Q: The target is the DUF6985 domain-containing protein from Gemmata: MGAVVDEARKLLPNLSQDDLGWSGTAFVPCWGAELDIHLTCHDGVMEARQVETVRALLGHTEDIRPGFERALFDYYQEDVDGTYCAYGPDGPIPGSGPPKLTEPSQVWPLIDGPEVYIKWFARTQSAVEFELSFNCEWDREHGLGVLYHDFRPVEFGGWDL

The starting minibinder is: MIRINIRGVTLEIDFEEFLHSLETDEDGNLYTIIRVKGKAYVLYAFYLGDEPALYVRRARPEDLQ

The predicted pose of the binder on its target:
């Protein structure tokens, strides 16, 4: 078992290998919950950077949920509202789509999760990078993915950004 | 006429003319791809009883080939 995997197992005691890489669970202080954490790998190879990302994630105590709430609400108002619904001659068909939201706190009943994904590659060289994956009511097939850099949400989209 | 609103842009669709421009997916759904403010959306055309209807969702990479 490689030194990188040995270090990961210290952080994630129930770490196990699957067809996409490695998975474990841990209490994530910045989310205030026990979360599944997935380290996706190329050819089963775990990178040292992925372990350092787990270490950073588990050591980050400042709550990121308020920032997530605001950012998701902004995304919802821009990209979800008016989409994932049906329109007839008289306008949007009632009940056919996601509800109208008027304040950020209303996003929470519409999502479930998250799980954490940490890929073997990074889009930036200098950032702590991970993704949060949620189920969401407006796209049950693909869900909601949120890319994080240095504990700030930088991109919203479907699962597998 | 059906009016859809995507990201603050109102599009007016003449449903009968629109039907002539549609493709059919592997499940038999009549659709097209539109772009609004640089983002792609899938529009599906159908009937609810006798009434014309359009369903809108974000396009995914697989929708764009």
């Amino acid at each position: 078992m490689g030194a990188v995997v040995d270090e990961a197992r210290k952080l994630l005691p129930n770490l196990s290998q699957d067809d996409l890489g490695w998975s474990g669970t841990a209490f994530v202080p910045c989310w205030g919950a026990e979360l599944d954490i997935h380290l996706t790998c190329h050819d089963g190879v775990m990178e040292a950077r992925q372990v350092e990302t787990v270490r950073a994630l588990l050591g980050h105590t400042e709550d990121i949920r308020p920032g997530f709430e605001r950012a998701l609400f902004d995304y919802y108002q821009e990209d979800v509202d008016g989409t994932y619904c049906a329109y007839g001659p008289d306008g949007p068909i009632p009940g056919s789509g996601p509800p109208k939201l008027t304040e950020p706190s209303q996003v929470w009943p519409l999502i479930d999760g998250p799980e954490v994904y940490i890929k073997w590659f990074a889009r930036t060289q200098s950032a702590v990078e991970f993704e949060l994956s949620f189920n969401c009511e407006w796209d049950r097939e693909h869900g909601l993915g949120v890319l994080y850099h240095d504990f700030r949400p930088v991109e919203f989209g479907g699962w597998d950004l | 006429m059906i009016r859809i609103n995507i990201r603050g842009v109102t599009l007016e669709i003449d449903f009968e003319e629109f039907l002539h421009s549609l493709e059919t997916d592997e499940d038999g759904n009549l659709y097209t791809i539109i772009r609004v403010k640089g983002k792609a959306y899938v529009l599906y055309a159908f009937y609810l009883g006798d009434e014309p209807a359009l369903y809108v969702r974000r396009a995914r990479p697989e929708d764009l080939q």

A: All structures and binding effects here are computed estimates, with no experimental test behind them.

Q: The first mutant makes R3F and N5W. The binder's Arg3 grazes the target's Tyr87, and Asn5 hydrogen-bonds to it through the backbone. Do these changes hurt binding?

A: No, predicted binding is essentially unchanged. Both contacts persist, probably because neither depends much on the side chain. The starting sequence remains the working design.

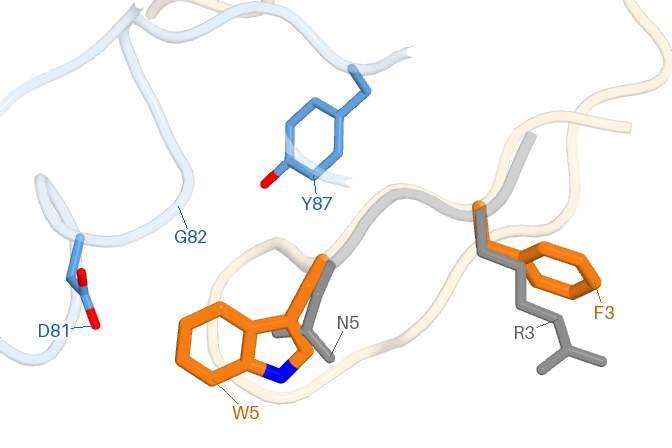
N5W and R3F near the target's Asp81, Gly82 and Tyr87, with old side chains gray, new ones orange and target residues blue. Here and below, any dashes link polar atoms that lie close in one sampled model; a bond that most other predictions lack is treated as absent in the text.

Q: Rate L48D, E51R, L54K and E62L: helps, hurts, or neutral? Leu54 pairs backbones with the target's Tyr87, while Leu48, Glu51 and Glu62 skim its Ile93, Pro89 and His142, respectively.

A: Hurts badly in the prediction, leaving no reliable bound arrangement. Replacing two leucines with charged residues may unsettle the binder's strands, but no single change can be blamed.

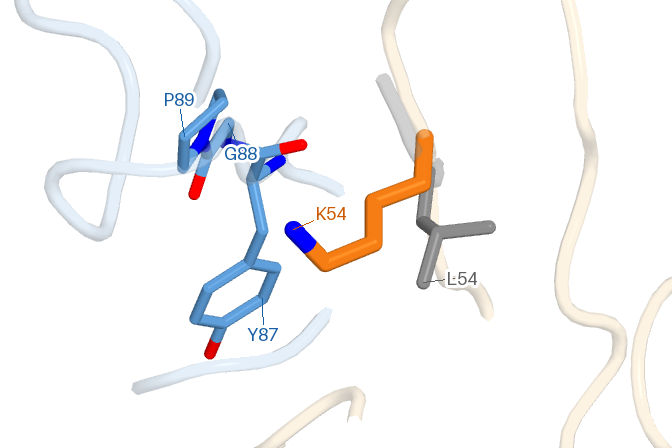
L54K overlaid on the working design's pose, with the target's Tyr87, Gly88 and Pro89.

Q: Do N5R and V56P strengthen or weaken the complex? Asn5 has that backbone bond, and Val56 pairs backbones with the target's Tyr84 and Cys85 while resting against Tyr87.

A: They strengthen the modelled complex, and this becomes the working design. Arg5 keeps the bond. Pro56, having no amide hydrogen, loses the Cys85 pairing, but retains the other contacts and adds the target's Thr83. That packing may help, though Arg5 could equally be responsible.

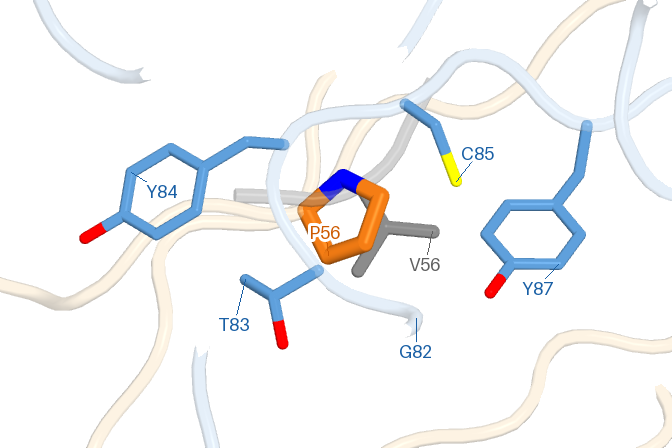
V56P beside the target's Thr83, Tyr84, Cys85 and Tyr87.

Q: With P56V and R60Y, is the binder stronger or weaker? Pro56 sits as just described. Arg60, in a loop, forms a salt bridge with the target's Asp139, lies against His142 and hydrogen-bonds to Gly143's backbone.

A: Neither; it is predicted to be comparable, so the working design stays. Val56 restores the Cys85 pairing. Tyr60 hydrogen-bonds to the target's Tyr84 and Asp139 and packs against His142 and Gly158, perhaps compensating for the salt bridge.

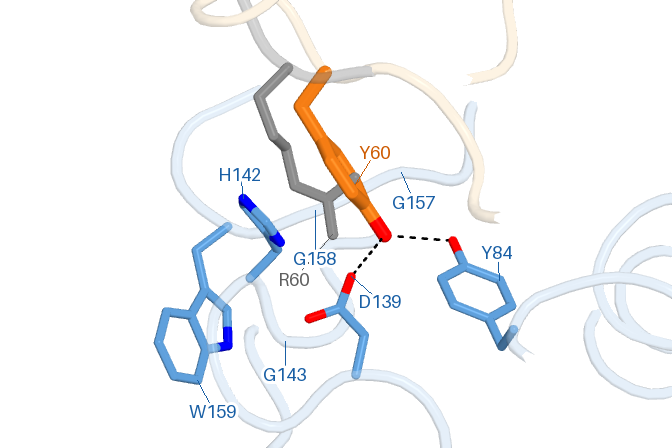
R60Y among the target's Tyr84, Asp139, His142 and Gly158.

Q: What verdict would you give P56Y and R60Q, replacing the proline against the target's Thr83 and Tyr87 and the arginine bridging to Asp139?

A: Very unfavourable; predicted binding drops steeply. Tyr56 adds bonds to the backbone of the target's Gly82 and Thr83, and Gln60 touches His142 and Trp159 instead of Asp139. The binder's Arg5 loses its bond to Tyr87, suggesting that the bulky ring disturbs the neighbouring strand.

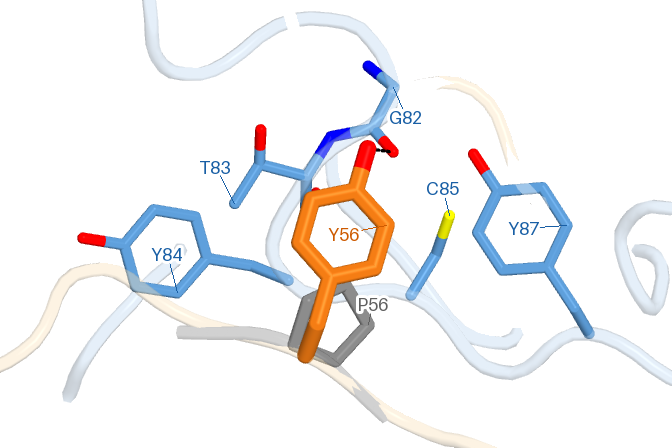
P56Y beside the target's Gly82, Thr83 and Tyr87.

Q: Is a mutant with E51R, Y55E, P56I and R60L worth pursuing? Besides replacing Pro56 and Arg60, it alters Glu51, which skims the target's Pro89, and Tyr55, which lies against its Tyr84 and Cys85.

A: No, it is predicted to bind far worse. Arg51 gains a salt bridge to the target's Asp90 and Ile56 pairs with Cys85, but Glu55 makes only glancing contact and Leu60 keeps just His142. Losing Tyr55's broad aromatic surface is one plausible cost.

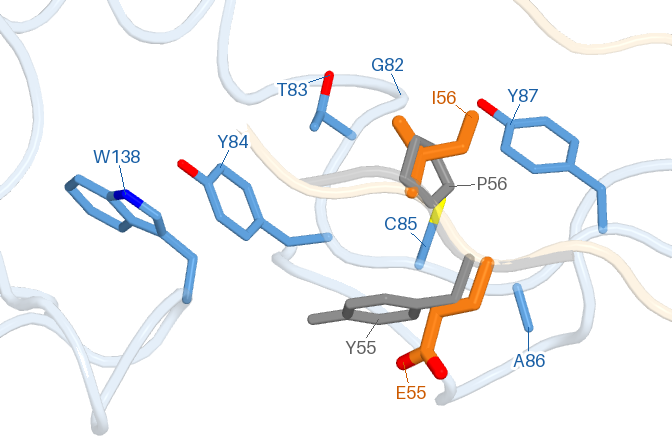
P56I and Y55E along the target's Thr83, Tyr84, Cys85, Ala86 and Tyr87.

Q: Do R57S and R60L hurt binding? Arg57 lies against the target's Tyr84 and His142, and Arg60 bridges to Asp139.

A: Yes, severely; the prediction finds no dependable binding position. Serine is short and leucine's side chain cannot hydrogen-bond, so together they may leave this patch poorly held.

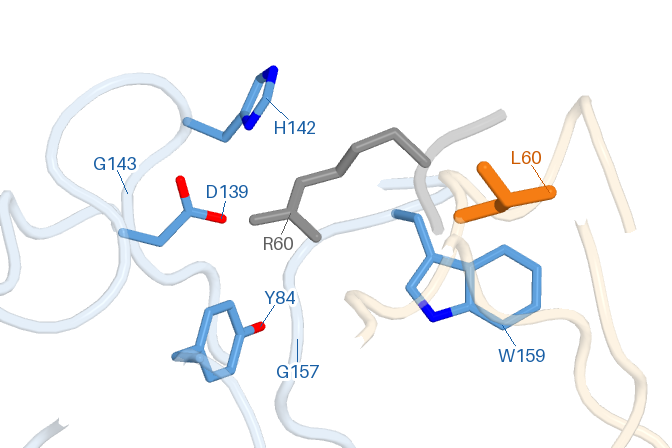
R60L overlaid on the working design's pose, with the target's Tyr84, Asp139 and His142.

Q: How would you rate I4V with R60Y? Ile4 rests on the target's Tyr87, and Arg60 contacts its Asp139, His142 and Gly143.

A: Neutral in the prediction. Val4 still reaches Tyr87, while Tyr60 bonds to Asp139 and packs against His142 and Gly158. Both look like adequate substitutes, but neither is carried forward.

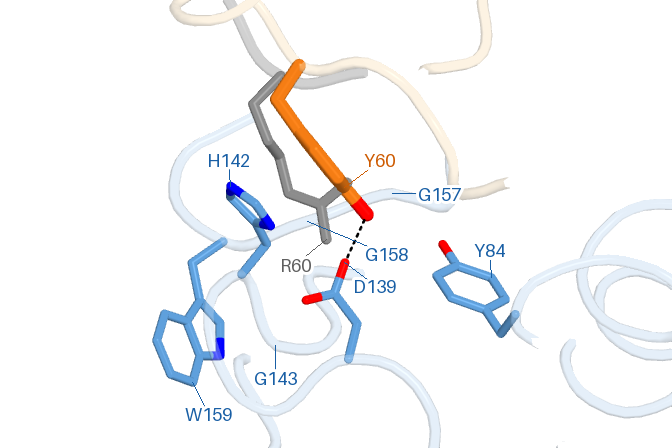
R60Y with the target's Asp139, His142 and Gly158.

Q: Do K39R and Y41L strengthen or weaken the complex? Lys39 forms a salt bridge with the target's Asp79, and its strand neighbour Tyr41 hydrogen-bonds to Asp79 and packs against it and Thr83.

A: Neither, as modelled. Arg39 preserves the bridge, while Leu41 only brushes Thr83. The binder's Arg7 takes up a bridge to Asp79 as Arg58 loses one, so this acid seems to accept different positive partners.

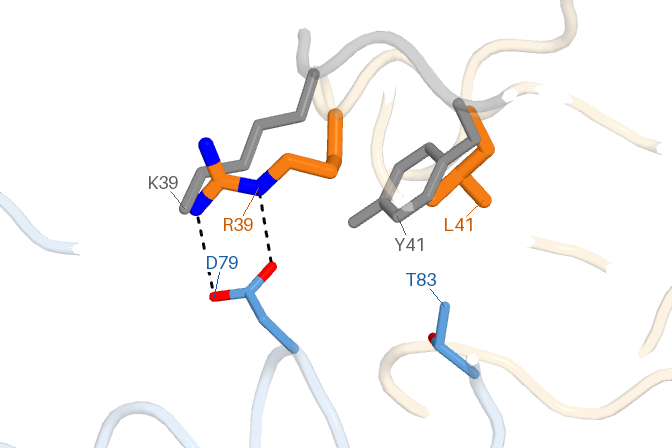
Y41L and K39R facing the target's Asp79 and Thr83.

Q: Would Y41K and P61F make a stronger or weaker binder? Tyr41 covers the target's Asp79 and Thr83, and Pro61 sits against its Trp159 and Asp160.

A: Much weaker by prediction, with no trustworthy placement on the target. Position 41 may need a hydrophobic side chain, or the loop may not accommodate phenylalanine.

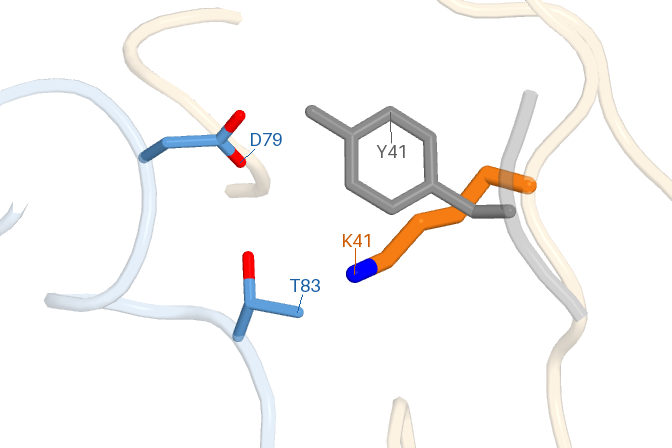
Y41K overlaid on the working design's pose, with the target's Asp79 and Thr83.

Q: What is your verdict on F46L and R60E? Phe46 grazes the target's Ala86, and Arg60 pairs with its negatively charged Asp139.

A: Neutral; predicted binding is flat. Leu46 makes no lasting contact, and Glu60 stays against His142 while placing a like charge near Asp139. The contacts don't explain this tolerance, but the salt bridge appears dispensable.

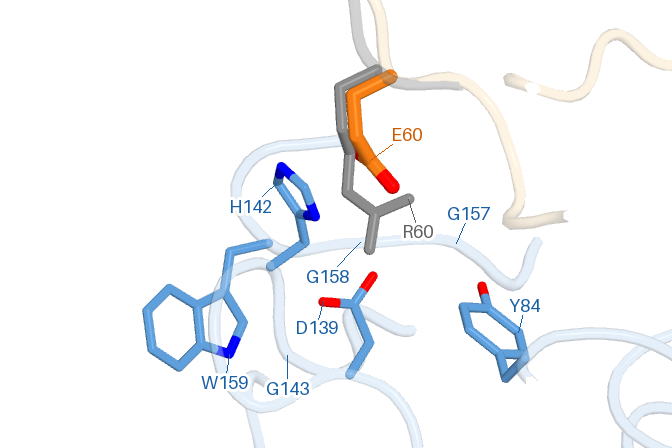
R60E near the target's Asp139 and His142.

Q: Is the R60P and P61S mutant worth pursuing? These loop residues touch the target's Asp139, His142 and Gly143, and its Trp159 and Asp160, respectively.

A: No, it is expected to bind worse. Pro60 merely skims Asp160, and Ser61 the target's Glu155 and Leu161. Moving the proline probably reshapes the loop, taking position 60 off His142.

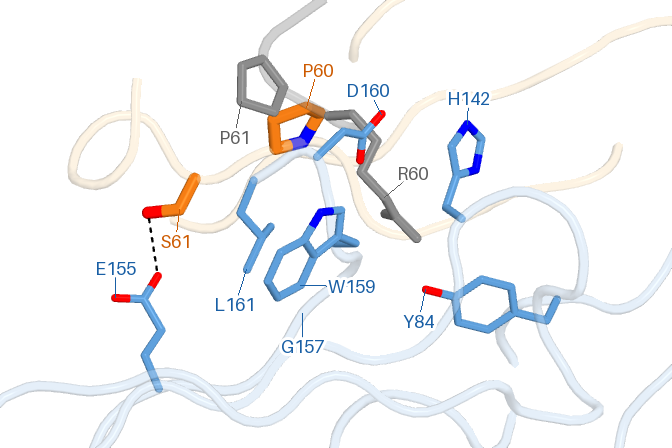
R60P and P61S near the target's His142, Glu155, Asp160 and Leu161.

Q: Do R5E, R7F, P52L and L64F hurt binding? Arg5 bonds to the target's Tyr87, Arg7 bridges to Glu78 and touches Asp79, Pro52 rests on Pro89, and Leu64 has no regular partner.

A: Yes, predicted binding suffers greatly, and no convincing complex emerges. Removing two positive charges and adding a negative one near an acidic patch is a likely contributor.

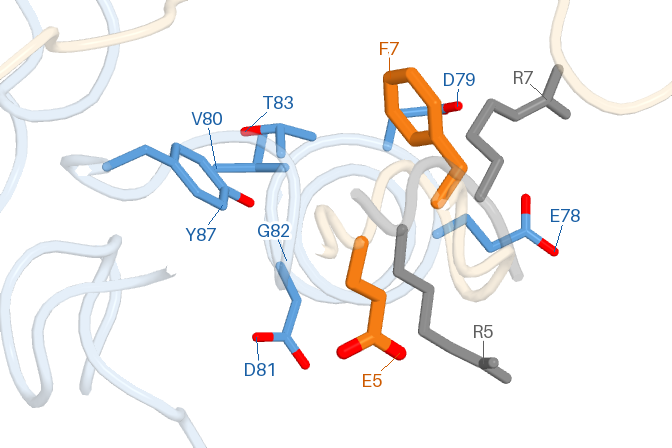
R7F and R5E with the target's Glu78, Asp79 and Tyr87.

Q: Rate P52K, L54K, R58Q and E62Q. Pro52 meets the target's Pro89, Leu54 pairs with Tyr87, Arg58 bridges to Asp79 and lies against Tyr84 and Trp159, and Glu62 grazes His142.

A: They hurt heavily in the model, which cannot place the binder with confidence. Both mutants containing L54K fare this way, casting suspicion on it, although the other changes could also matter.

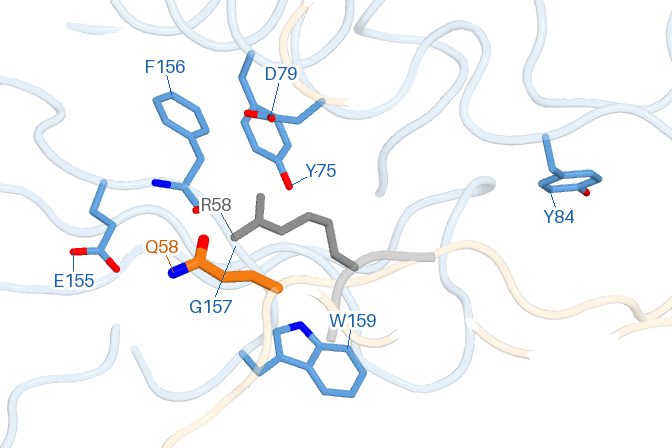
R58Q with the target's Asp79, Tyr84 and Trp159.

Q: Do R5Q and A59V strengthen or weaken the complex? Arg5 has its backbone bond to the target's Tyr87, and Ala59 lightly touches Trp159.

A: They weaken the predicted complex sharply. Gln5 keeps the bond, but the binder shifts: Val59 brushes the target's Phe156 to Gly158 and Asp160, Pro56 unpairs from Tyr84, and Arg60 leaves His142. Despite new salt bridges, branched valine may fit poorly here; its effect isn't isolated.

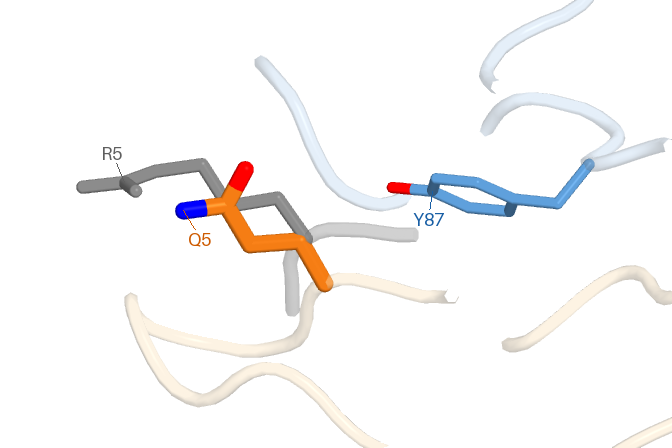
R5Q beside the target's Tyr87.

Q: Would M1K, R5Y, Y41W and R57Q give a stronger or weaker binder? Met1 skims the target's Pro89, Arg5 bonds to Tyr87, Tyr41 to Asp79, and Arg57 lies against Tyr84 and His142.

A: Weaker, in the prediction. Lys1 and Tyr5 keep their contacts, Trp41 packs without the hydrogen bond, and Gln57 touches only Tyr84. Losing two arginines against this acidic target may contribute.

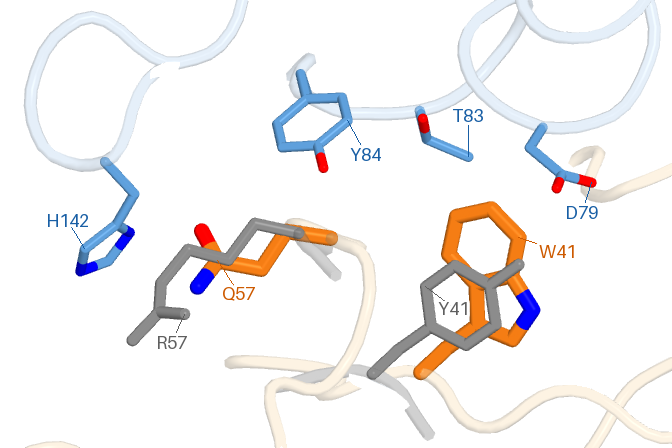
Y41W and R57Q with the target's Asp79, Thr83, Tyr84 and His142.

Q: What verdict would you give G8K, T24V, Y41F and R60Y? Gly8 and Thr24 have no lasting contacts, Tyr41 meets the target's Asp79 and Thr83, and Arg60 bridges to Asp139.

A: Favourable; predicted binding goes up, making this the working design. Lys8 grazes the target's Gln77 and Glu78, Val24 has no steady partner, Phe41 keeps Thr83, and Tyr60 contacts Asp139, His142 and Gly158. The binder's Arg7 and Lys37 gain bridges to Asp79 and Glu78, respectively, which may help. Earlier mutants with R60Y were level, so it cannot take sole credit.

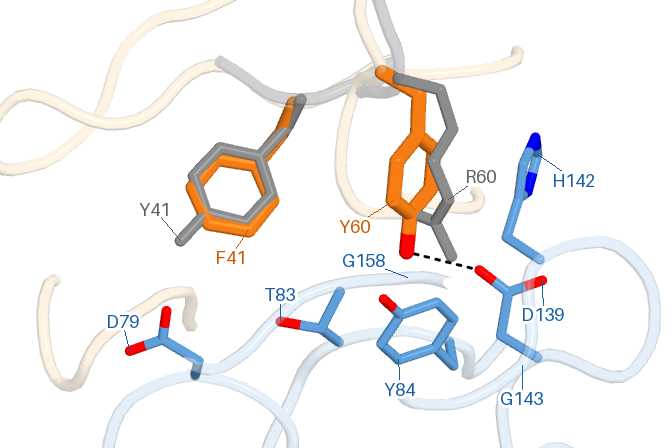
R60Y and Y41F with the target's Asp79, Thr83, Asp139, His142 and Gly158.

Q: Is a mutant with R3F and R57E worth pursuing? Arg3 grazes the target's Tyr87, and Arg57 rests on Tyr84.

A: No, it is predicted to bind far worse, with no credible docked position. R3F was tolerated earlier, so the likelier cause is reversing the charge at 57, perhaps through repulsion from the target's Asp139.

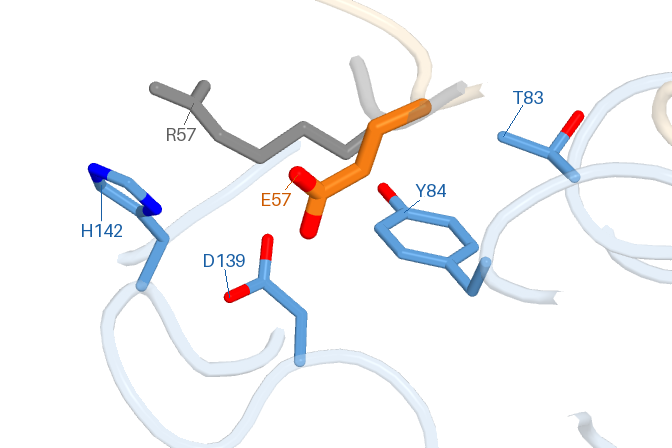
R57E overlaid on the working design's pose, with the target's Tyr84, Asp139 and His142.

Q: Do K8G and P61K hurt binding? Lys8 brushes the target's Gln77 and Glu78, and Pro61 now has no consistent contact.

A: No, predicted binding is about the same, and the working design stays. Gly8 loses those light contacts. Lys61 bridges to the target's Asp160 but approaches its Lys119, so attraction and repulsion may cancel.

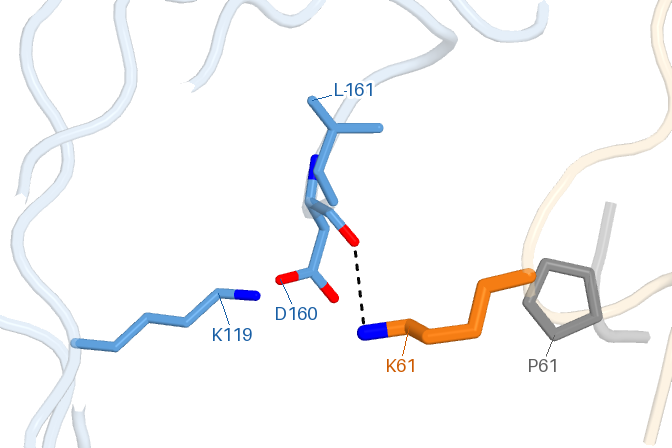
P61K with the target's Lys119, Asp160 and Leu161.

Q: Which design is best overall?

A: The one carrying N5R, G8K, T24V, Y41F, V56P and R60Y, predicted to bind far better than the start, with a confidently modelled interface: MIRIRIRKVTLEIDFEEFLHSLEVDEDGNLYTIIRVKGKAFVLYAFYLGDEPALYPRRAYPEDLQ

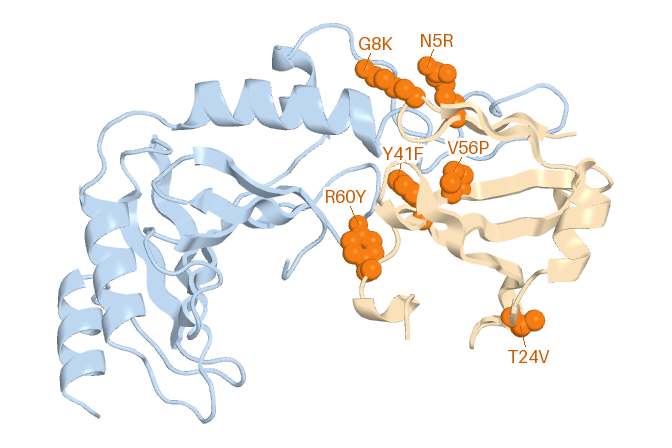
The final complex, with the target pale blue, the binder pale orange and side chains differing from the start as orange spheres.

Q: What does this target want from a binder?

A: The predictions favour a strand running along the target's Thr83 to Pro89, with backbone bonds from binder positions 54 and 56, and from 5 on another strand. Around it they favour hydrophobic packing: Ile2 and isoleucine or valine at 4 against the target's Tyr87, Pro52 against Pro89, Tyr55 against Tyr84 and Cys85, a compact proline or valine at 56, and a residue such as Phe41 over Thr83.

They also favour positive side chains at 7, 37 and 39 facing the target's Glu78 and Asp79, and Arg57 against its Tyr84. At 60, tyrosine or arginine reaches both Asp139 and His142, though even glutamate is tolerated.

The changes to avoid, with the caution that each came in combination, are lysine at 41 or 54, replacing Tyr55 or Arg57, added bulk at 56 or 59, leucine or proline at 60, and stripping positive charge from beside the target's acidic patch.